Student: The target is a DUF6155 family protein from Bacillaceae.

Target sequence: MKLKVTDLKRQLKSYEQKELIDLIADLHKKNKDVQSYLSVRFLGEEAAKELFEQAKKNIANEFFPERGFGKLQLNIAKKAISDFKKFTEDGLRTTDLMLYYVEQGVKFTSIYGDINESFI

Starting binder: MELSDEEIAEKIRKLLDSLGLSPEEKEVFERPIEKAVELFKNAKNNKQKRRAFIIFIAVLIILEDQFKKKGKDVGIKDVKKLLKDLKEMKAKLN

A model of the two together, with the target as the first chain:
């Protein structure tokens, strides 16, 4: 059972502005995705750049972690890209991340030998 | 039929030009194109050449998505044709 958006909107119509602000602040406190989205909305380019660099690090870590060998959990790397797209709606940097992912995969193959090309 | 790495890059760049991308957007695609050309030129065996084709193919897959988002059917056909050609060339490098 999940609250539908239309029912949520109906409930929120009776809220005063202060109550809406407090609810959004509480969601921000409790949910990392909301934090990322709101950070981009209100802090702009600086937050988007930080999220971009973090996504690159997450992608690289699946191939070249600081400890051990790459686990190649490619869904984690791909999720980093989709999350970035969701939080920022930045098509240019999303494309950059996709190409970075490919470059990391080819680099891994060059160092450790061929892997299944399905990572694309 | 064989395309050189420079011919492949030129075909991809012409497709990029048809999308009406800003210089910044084109630069994002240019980085992997240049890397693929470098890998192809420095390749000493077929495995190393295949790595260059992997990058070229990935660029084209992403470009196909861009053409689909913009509704440019002719561009989609051109990308699919080049993709088919590159996949065949890569397969010959076993």
């Amino acid at each position: 059972m999940k609250l539908k958006v239309t029912d949520l909107k109906r409930q929120l119509k009776s809220y005063e502005q202060k109550e809406l602000i407090d609810l959004i602040a509480d969601l921000h406190k409790k949910n990392k995705d909301v934090q990322s989205y709101l950070s981009v909305r209100f802090l702009g380019e600086e937050a988007a750049k930080e999220l971009f660099e973090q996504a690159k690090k997450n992608i690289a870590n699946e191939f070249f972690p600081e400890r051990g060998f790459g686990k190649l959990q490619l869904n984690i790397a791909k999720k980093a890209i989709s999350d970035f797209k969701k939080f920022t709606e930045d098509g240019l940097r999303t494309t950059d991340l996709m190409l970075y992912y490919v470059e990391q995969g080819v680099k891994f193959t060059s160092i450790y030998g061929d892997i299944n090309e399905s990572f694309i | 039929m064989e395309l050189s790495d420079e011919e492949i890059a030129e075909k991809i760049r012409k497709l990029l030009d048809s999308l009406g991308l800003s210089p910044e957007e084109k630069e994002v695609f240019e980085r992997p194109i240049e890397k693929a050309v470098e890998l192809f030129k420095n390749a000493k065996n077929n495995k190393q050449k295949r790595r260059a084709f992997i990058i070229f193919i990935a660029v084209l897959i992403i470009l196909e998505d861009q053409f689909k988002k913009k509704g440019k059917d002719v561009g989609i056909k051109d990308v699919k044709k080049l993709l088919k050609d590159l996949k065949e060339m890569k397969a010959k490098l076993n």

Tutor: However plausible they seem, the structures and binding effects here are all predictions, not measurements.

Student: The first trial is R31→K, in the binder's helix 2. How does it fare?

Tutor: It ranks worse than the starting design, which stays the parent, the best design so far. R31 forms salt bridges with the target's D96 and E103, whereas lysine makes no lasting contact. Both are positive, so arginine's longer reach and broad guanidinium group probably matter as well as its charge.

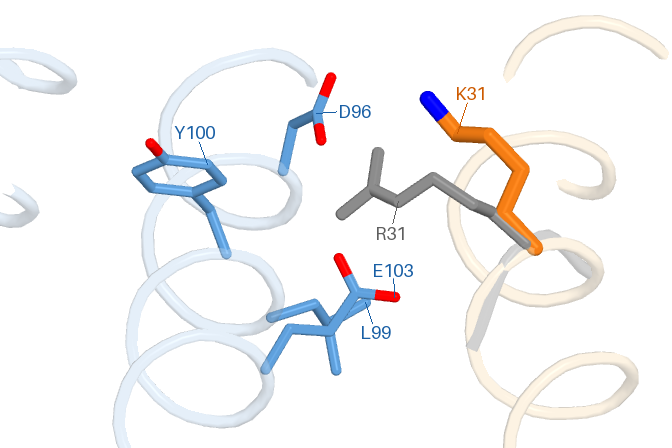
R31→K beside target D96, L99, Y100 and E103, with the old side chain gray, the new one orange and target residues blue. In every panel, a dashed line is a polar contact in that particular model; a bond that most other predictions lack is treated as absent in the text.

Student: What about E24→L, earlier in that helix?

Tutor: The ranking is essentially unchanged, and the parent stays. E24 rests against the target's L92, while leucine only grazes it. A hydrophobic side chain seems to gain little from a hydrophobic neighbor that it hardly meets.

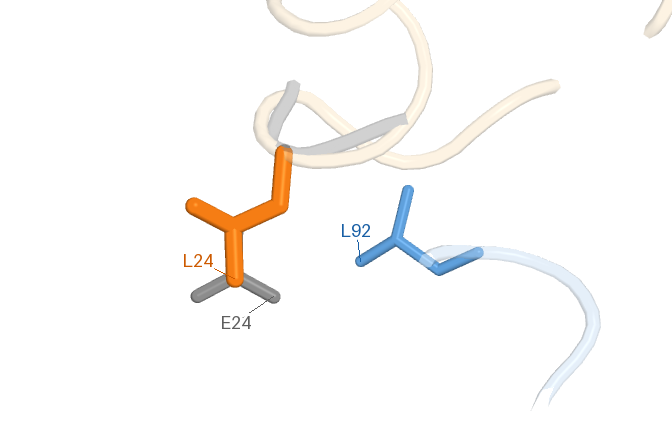
E24→L next to the target's L92.

Student: And R51→E, in helix 3?

Tutor: By the model, this variant is less likely to bind. R51 lies against the target's V106 and S110, hydrogen-bonds to the T109 backbone and forms a salt bridge with D114. Glutamate keeps the packing and finds a hydrogen bond to S110, but that apparently cannot replace the backbone bond and the charge pair.

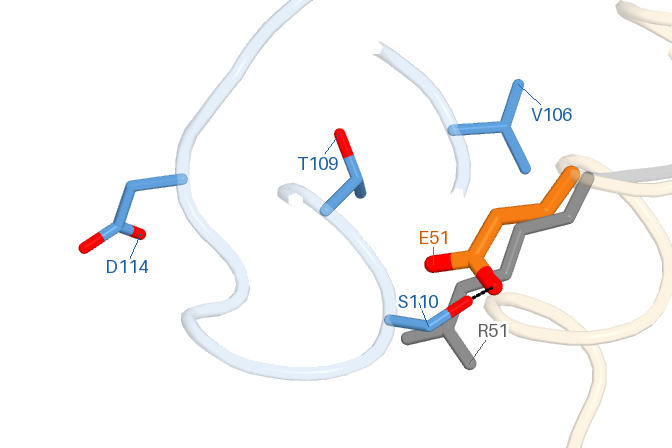
R51→E with target V106, T109, S110 and D114.

Student: What does F29→L do in helix 2?

Tutor: It ranks worse. Phenylalanine sits against the target's T95, while the smaller leucine only brushes T95 and L99. The binder's I62 picks up T95, but its R31 loses the bridge to target E103 and its I55 loses target V106. The ring may help seat the wider interface.

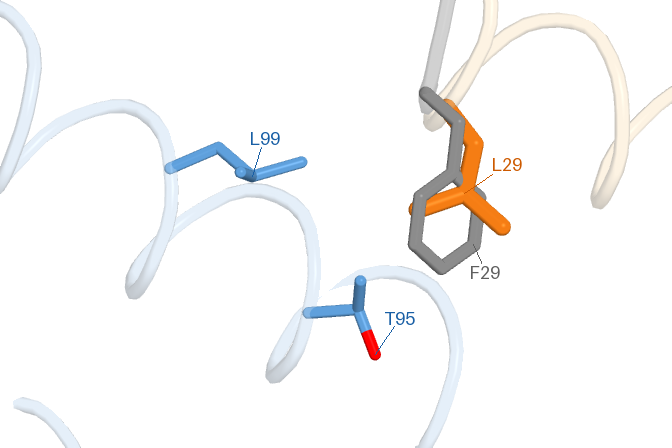
F29→L near T95 and L99 of the target.

Student: How does R31→M turn out?

Tutor: The model finds it far less likely to bind, and cannot place the binder reliably. Methionine is long and flexible but uncharged, so losing the salt bridges to target D96 and E103 is the likely cause.

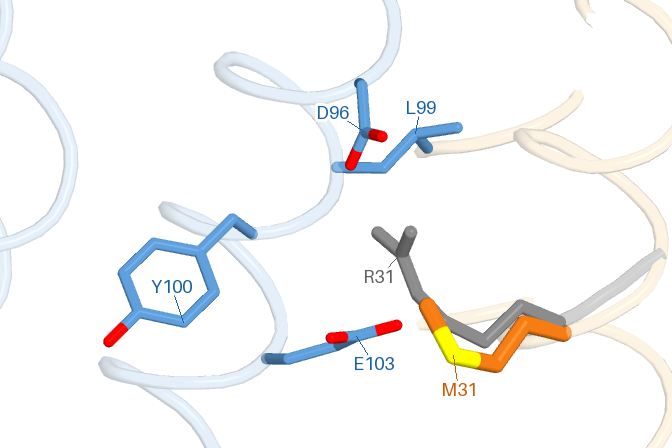
R31→M laid onto the parent's pose, with target D96, L99, Y100 and E103.

Student: And a large aromatic side chain, E24→W?

Tutor: That ranks worse. Despite its size, tryptophan only skims the target's L92, which glutamate lies against. Leucine's contact is just as faint and costs nothing, so the contacts don't explain the difference.

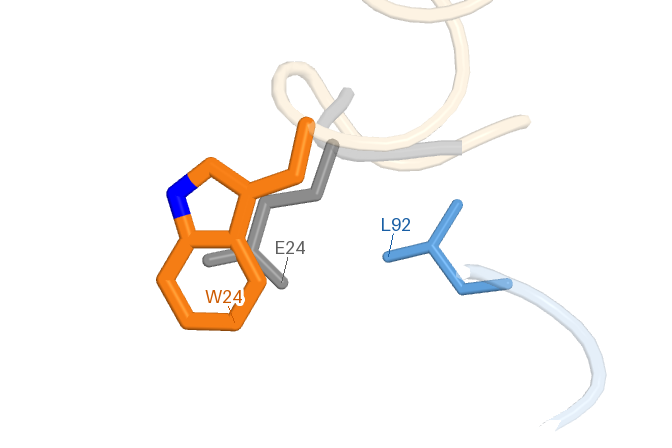
E24→W alongside target L92.

Student: What happens with K35→F, in helix 2?

Tutor: It ranks better and becomes the parent. The lysine has no stable contact, whereas phenylalanine lies against the target's E103, V106 and K107. The ring probably covers a patch formed by the valine and the carbon stems of the two charged residues. Elsewhere, binder R31 gains a hydrogen bond to the backbone of target D96, and binder R51 and I55 gain packing against target T109 and V102, respectively.

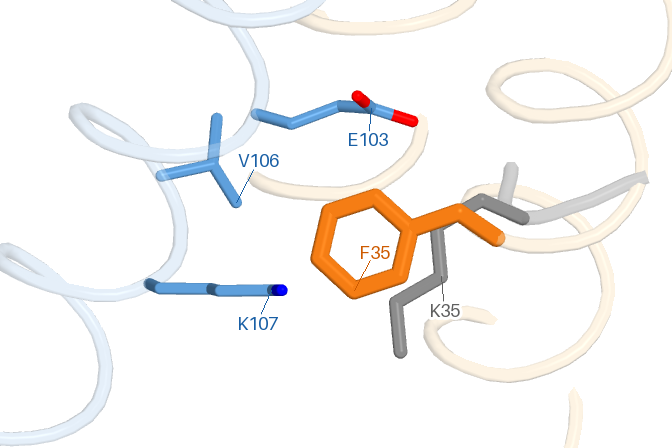
K35→F with the target's E103, V106 and K107.

Student: With F35 carried forward, what does I55→E do in helix 3?

Tutor: The design becomes far less likely to bind, by the model. Isoleucine nestles against the target's V102, E103 and V106. Glutamate instead puts a negative charge near E103, probably trading hydrophobic packing for repulsion. The binder also loses R31's backbone hydrogen bond and R51's contact with target V106.

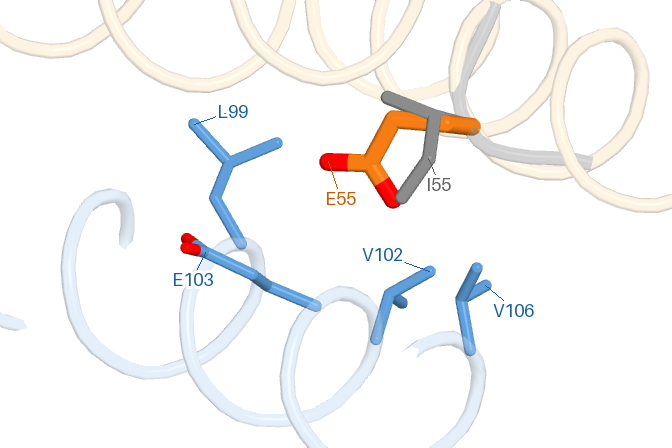
I55→E among target L99, V102, E103 and V106.

Student: How about a neutral polar substitution, R31→N?

Tutor: It ranks far worse, and no dependable bound arrangement emerges. Asparagine can form hydrogen bonds, but it has no charge and is presumably too short to span the target's D96 and E103 as arginine does.

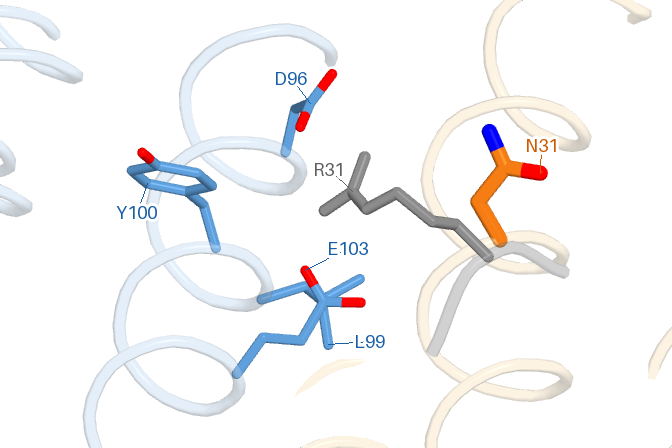
R31→N superposed on the parent's pose, beside target D96, L99, Y100 and E103.

Student: What comes of A58→I, in helix 3?

Tutor: Binding is less likely, according to the model. Alanine touches the target's V102, and isoleucine reaches I120 as well. However, binder I54 loses target V106, and binder I55 loses target E103. The extra bulk may lift its neighbors away, so an added contact need not be a net gain.

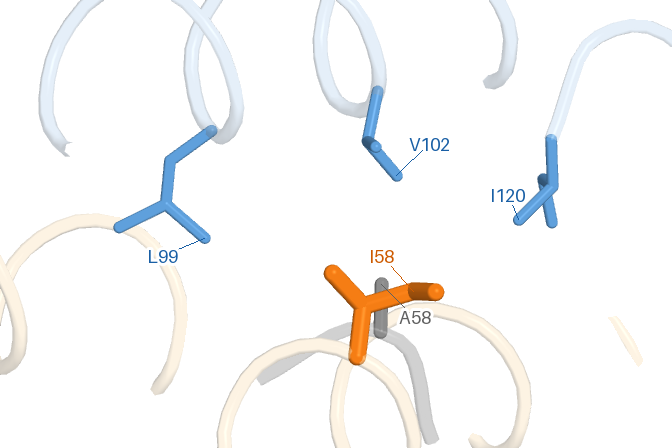
A58→I with target L99, V102 and I120.

Student: And R31→L?

Tutor: This one ranks far worse. The binder adopts a different pose, with leucine against the target's K78, M98 and Y101 in place of arginine's bonds to D96 and E103. That suggests those polar bonds help decide where the binder sits.

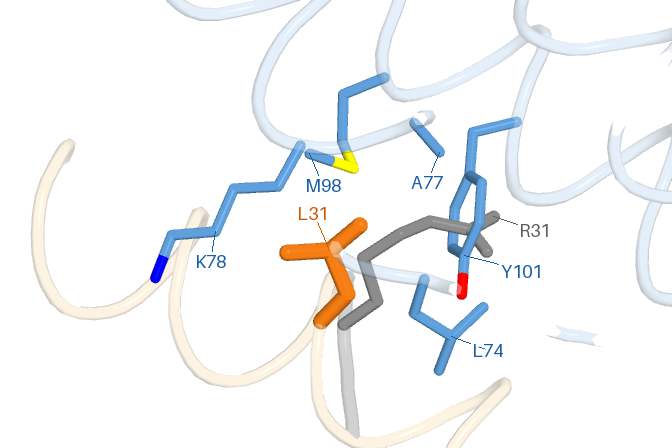
R31→L with the old binder laid onto the new pose, near target L74, A77, K78, M98 and Y101.

Student: What does the model make of R31→A?

Tutor: It rates the variant far less likely to bind and settles on no convincing placement. A methyl group offers nothing in place of the salt bridges to target D96 and E103 or the backbone hydrogen bond.

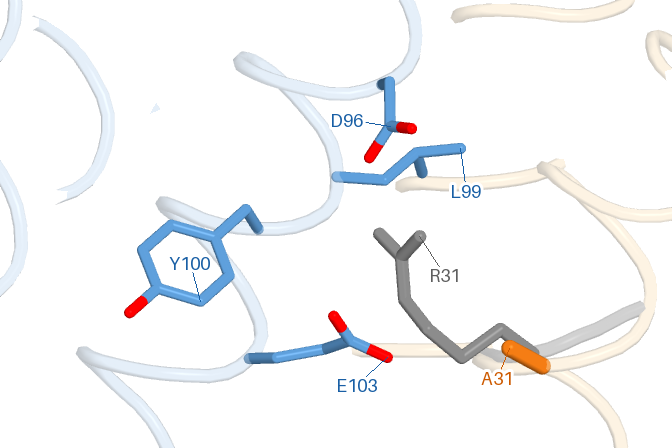
R31→A overlaid on the parent's pose, with target D96, L99, Y100 and E103.

Student: How does L39→A, in helix 2, compare with the parent?

Tutor: It ranks far worse. Leucine only grazes the target's V106 and alanine has no steady contact, a difference too small to explain the drop. But binder R51 and I54 both lose V106, and R31 loses its backbone hydrogen bond. L39 may brace the residues that do touch the target.

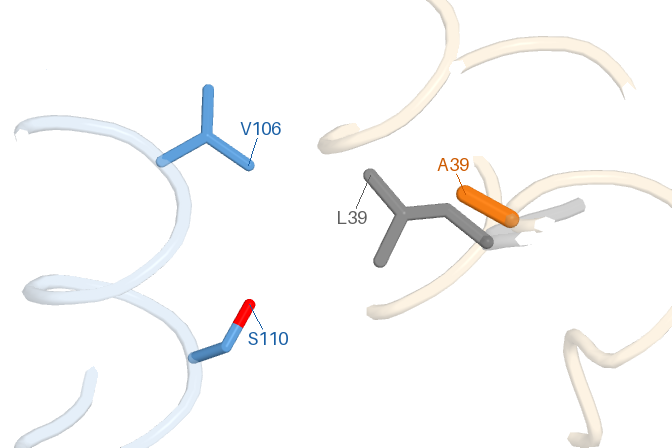
L39→A near the target's V106 and S110.

Student: What about R51→F?

Tutor: The model makes it less likely to bind. Phenylalanine keeps arginine's packing against target V106, T109 and S110, but its ring cannot donate the hydrogen bond to the T109 backbone. Packing alone seems insufficient here.

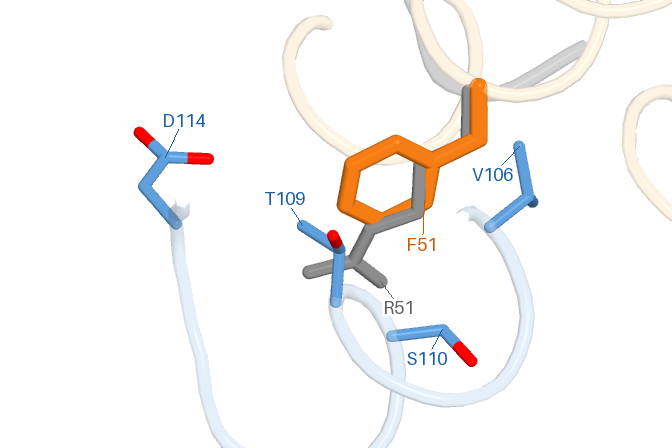
R51→F beside target V106, T109, S110 and D114.

Student: And R51→T at the same position?

Tutor: Threonine ranks worse than the parent too. It retains only target V106, giving up S110 and both interactions with T109, probably for lack of reach. A new contact between binder K47 and target G113 does not appear to compensate.

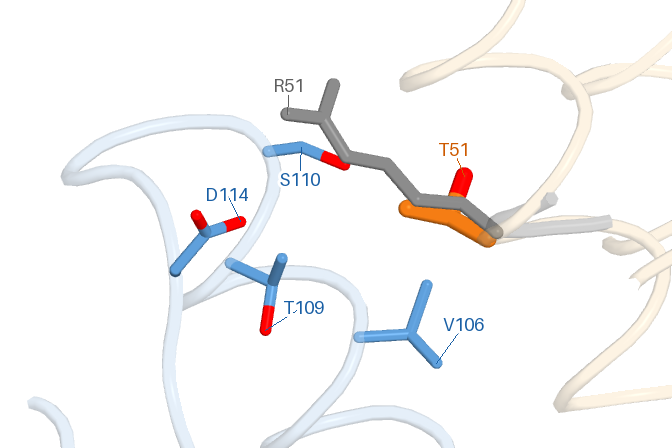
R51→T with V106, T109, S110 and D114 of the target.

Student: How does R31→E fare?

Tutor: Far worse in the ranking, with no trustworthy pose. Glutamate brings a negative charge to where arginine pairs with the acidic target residues D96 and E103, so attraction presumably turns into repulsion.

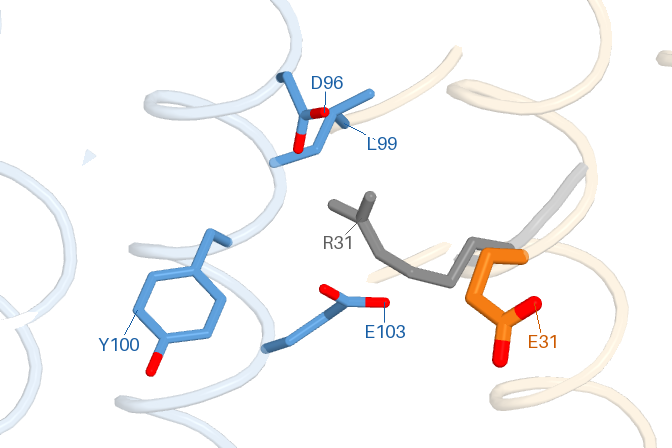
R31→E placed on the parent's pose, near target D96, L99, Y100 and E103.

Student: What is the effect of I55→H?

Tutor: By the model, it is far less likely to bind. Histidine meets the same target residues as isoleucine, V102, E103 and V106, yet binder R51 and I54 lose V106 and R31 loses its backbone hydrogen bond. Together with the glutamate result, this suggests that polar groups fit poorly here and unsettle the surrounding packing.

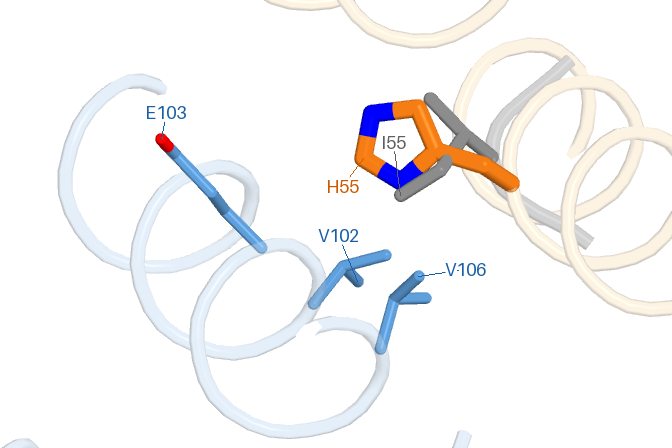
I55→H against target V102, E103 and V106.

Student: And Q66→Y, further along helix 3?

Tutor: It ranks better and is kept. Glutamine only brushes the target's T95, while tyrosine lies against G91 and L92. Glycine has no side chain, which probably lets the flat ring settle close to the helix beside the leucine. The gain comes even though binder V28 loses its contact with target T95.

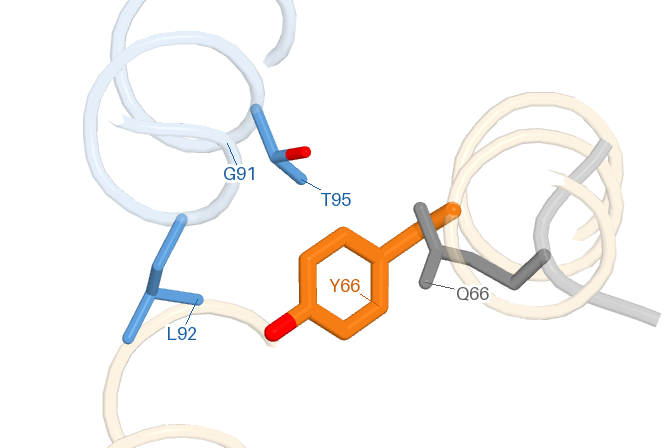
Q66→Y with the target's G91, L92 and T95.

Student: Which design is best overall?

Tutor: The one carrying K35→F/Q66→Y. It ranks far better than the start, and its interface is predicted with confidence.

Its sequence: MELSDEEIAEKIRKLLDSLGLSPEEKEVFERPIEFAVELFKNAKNNKQKRRAFIIFIAVLIILEDYFKKKGKDVGIKDVKKLLKDLKEMKAKLN

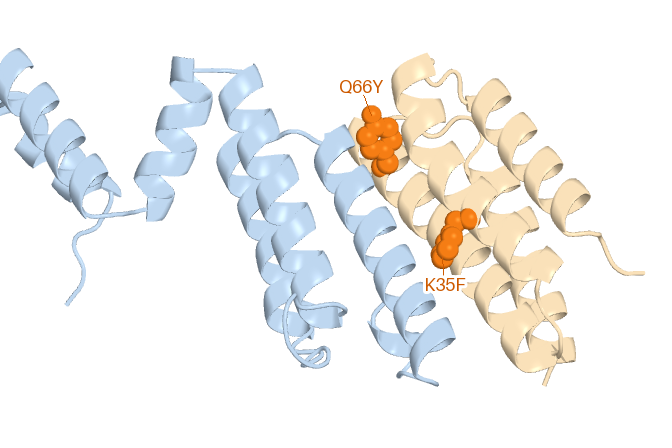
The whole final complex, with the target pale blue, the binder pale orange and the K35→F/Q66→Y side chains as orange spheres.

Student: So what does this target want from a binder?

Tutor: The predictions favor arginine at binder position 31 above all, bridging the target's D96 and E103. Lysine falls short, and every neutral or acidic replacement tried loses or changes the pose. They also favor arginine at 51, which combines packing on target V106, T109 and S110 with polar bonds to D114 or the T109 backbone, depending on the design.

Around these, they favor well-fitted hydrophobic side chains: isoleucine at 55 against target V102 and V106, a small alanine at 58, phenylalanine at 29, and leucine at 39, probably as support. Aromatic rings help where they find a surface to cover, with binder F35 over target E103, V106 and K107, and binder Y66 over target G91 and L92. Position 24 tolerates leucine without gain.

The predictions argue against acidic residues at binder positions 31, 51 and 55, histidine at 55, isoleucine's bulk at 58, tryptophan at 24, and trimming the side chains at 29 or 39.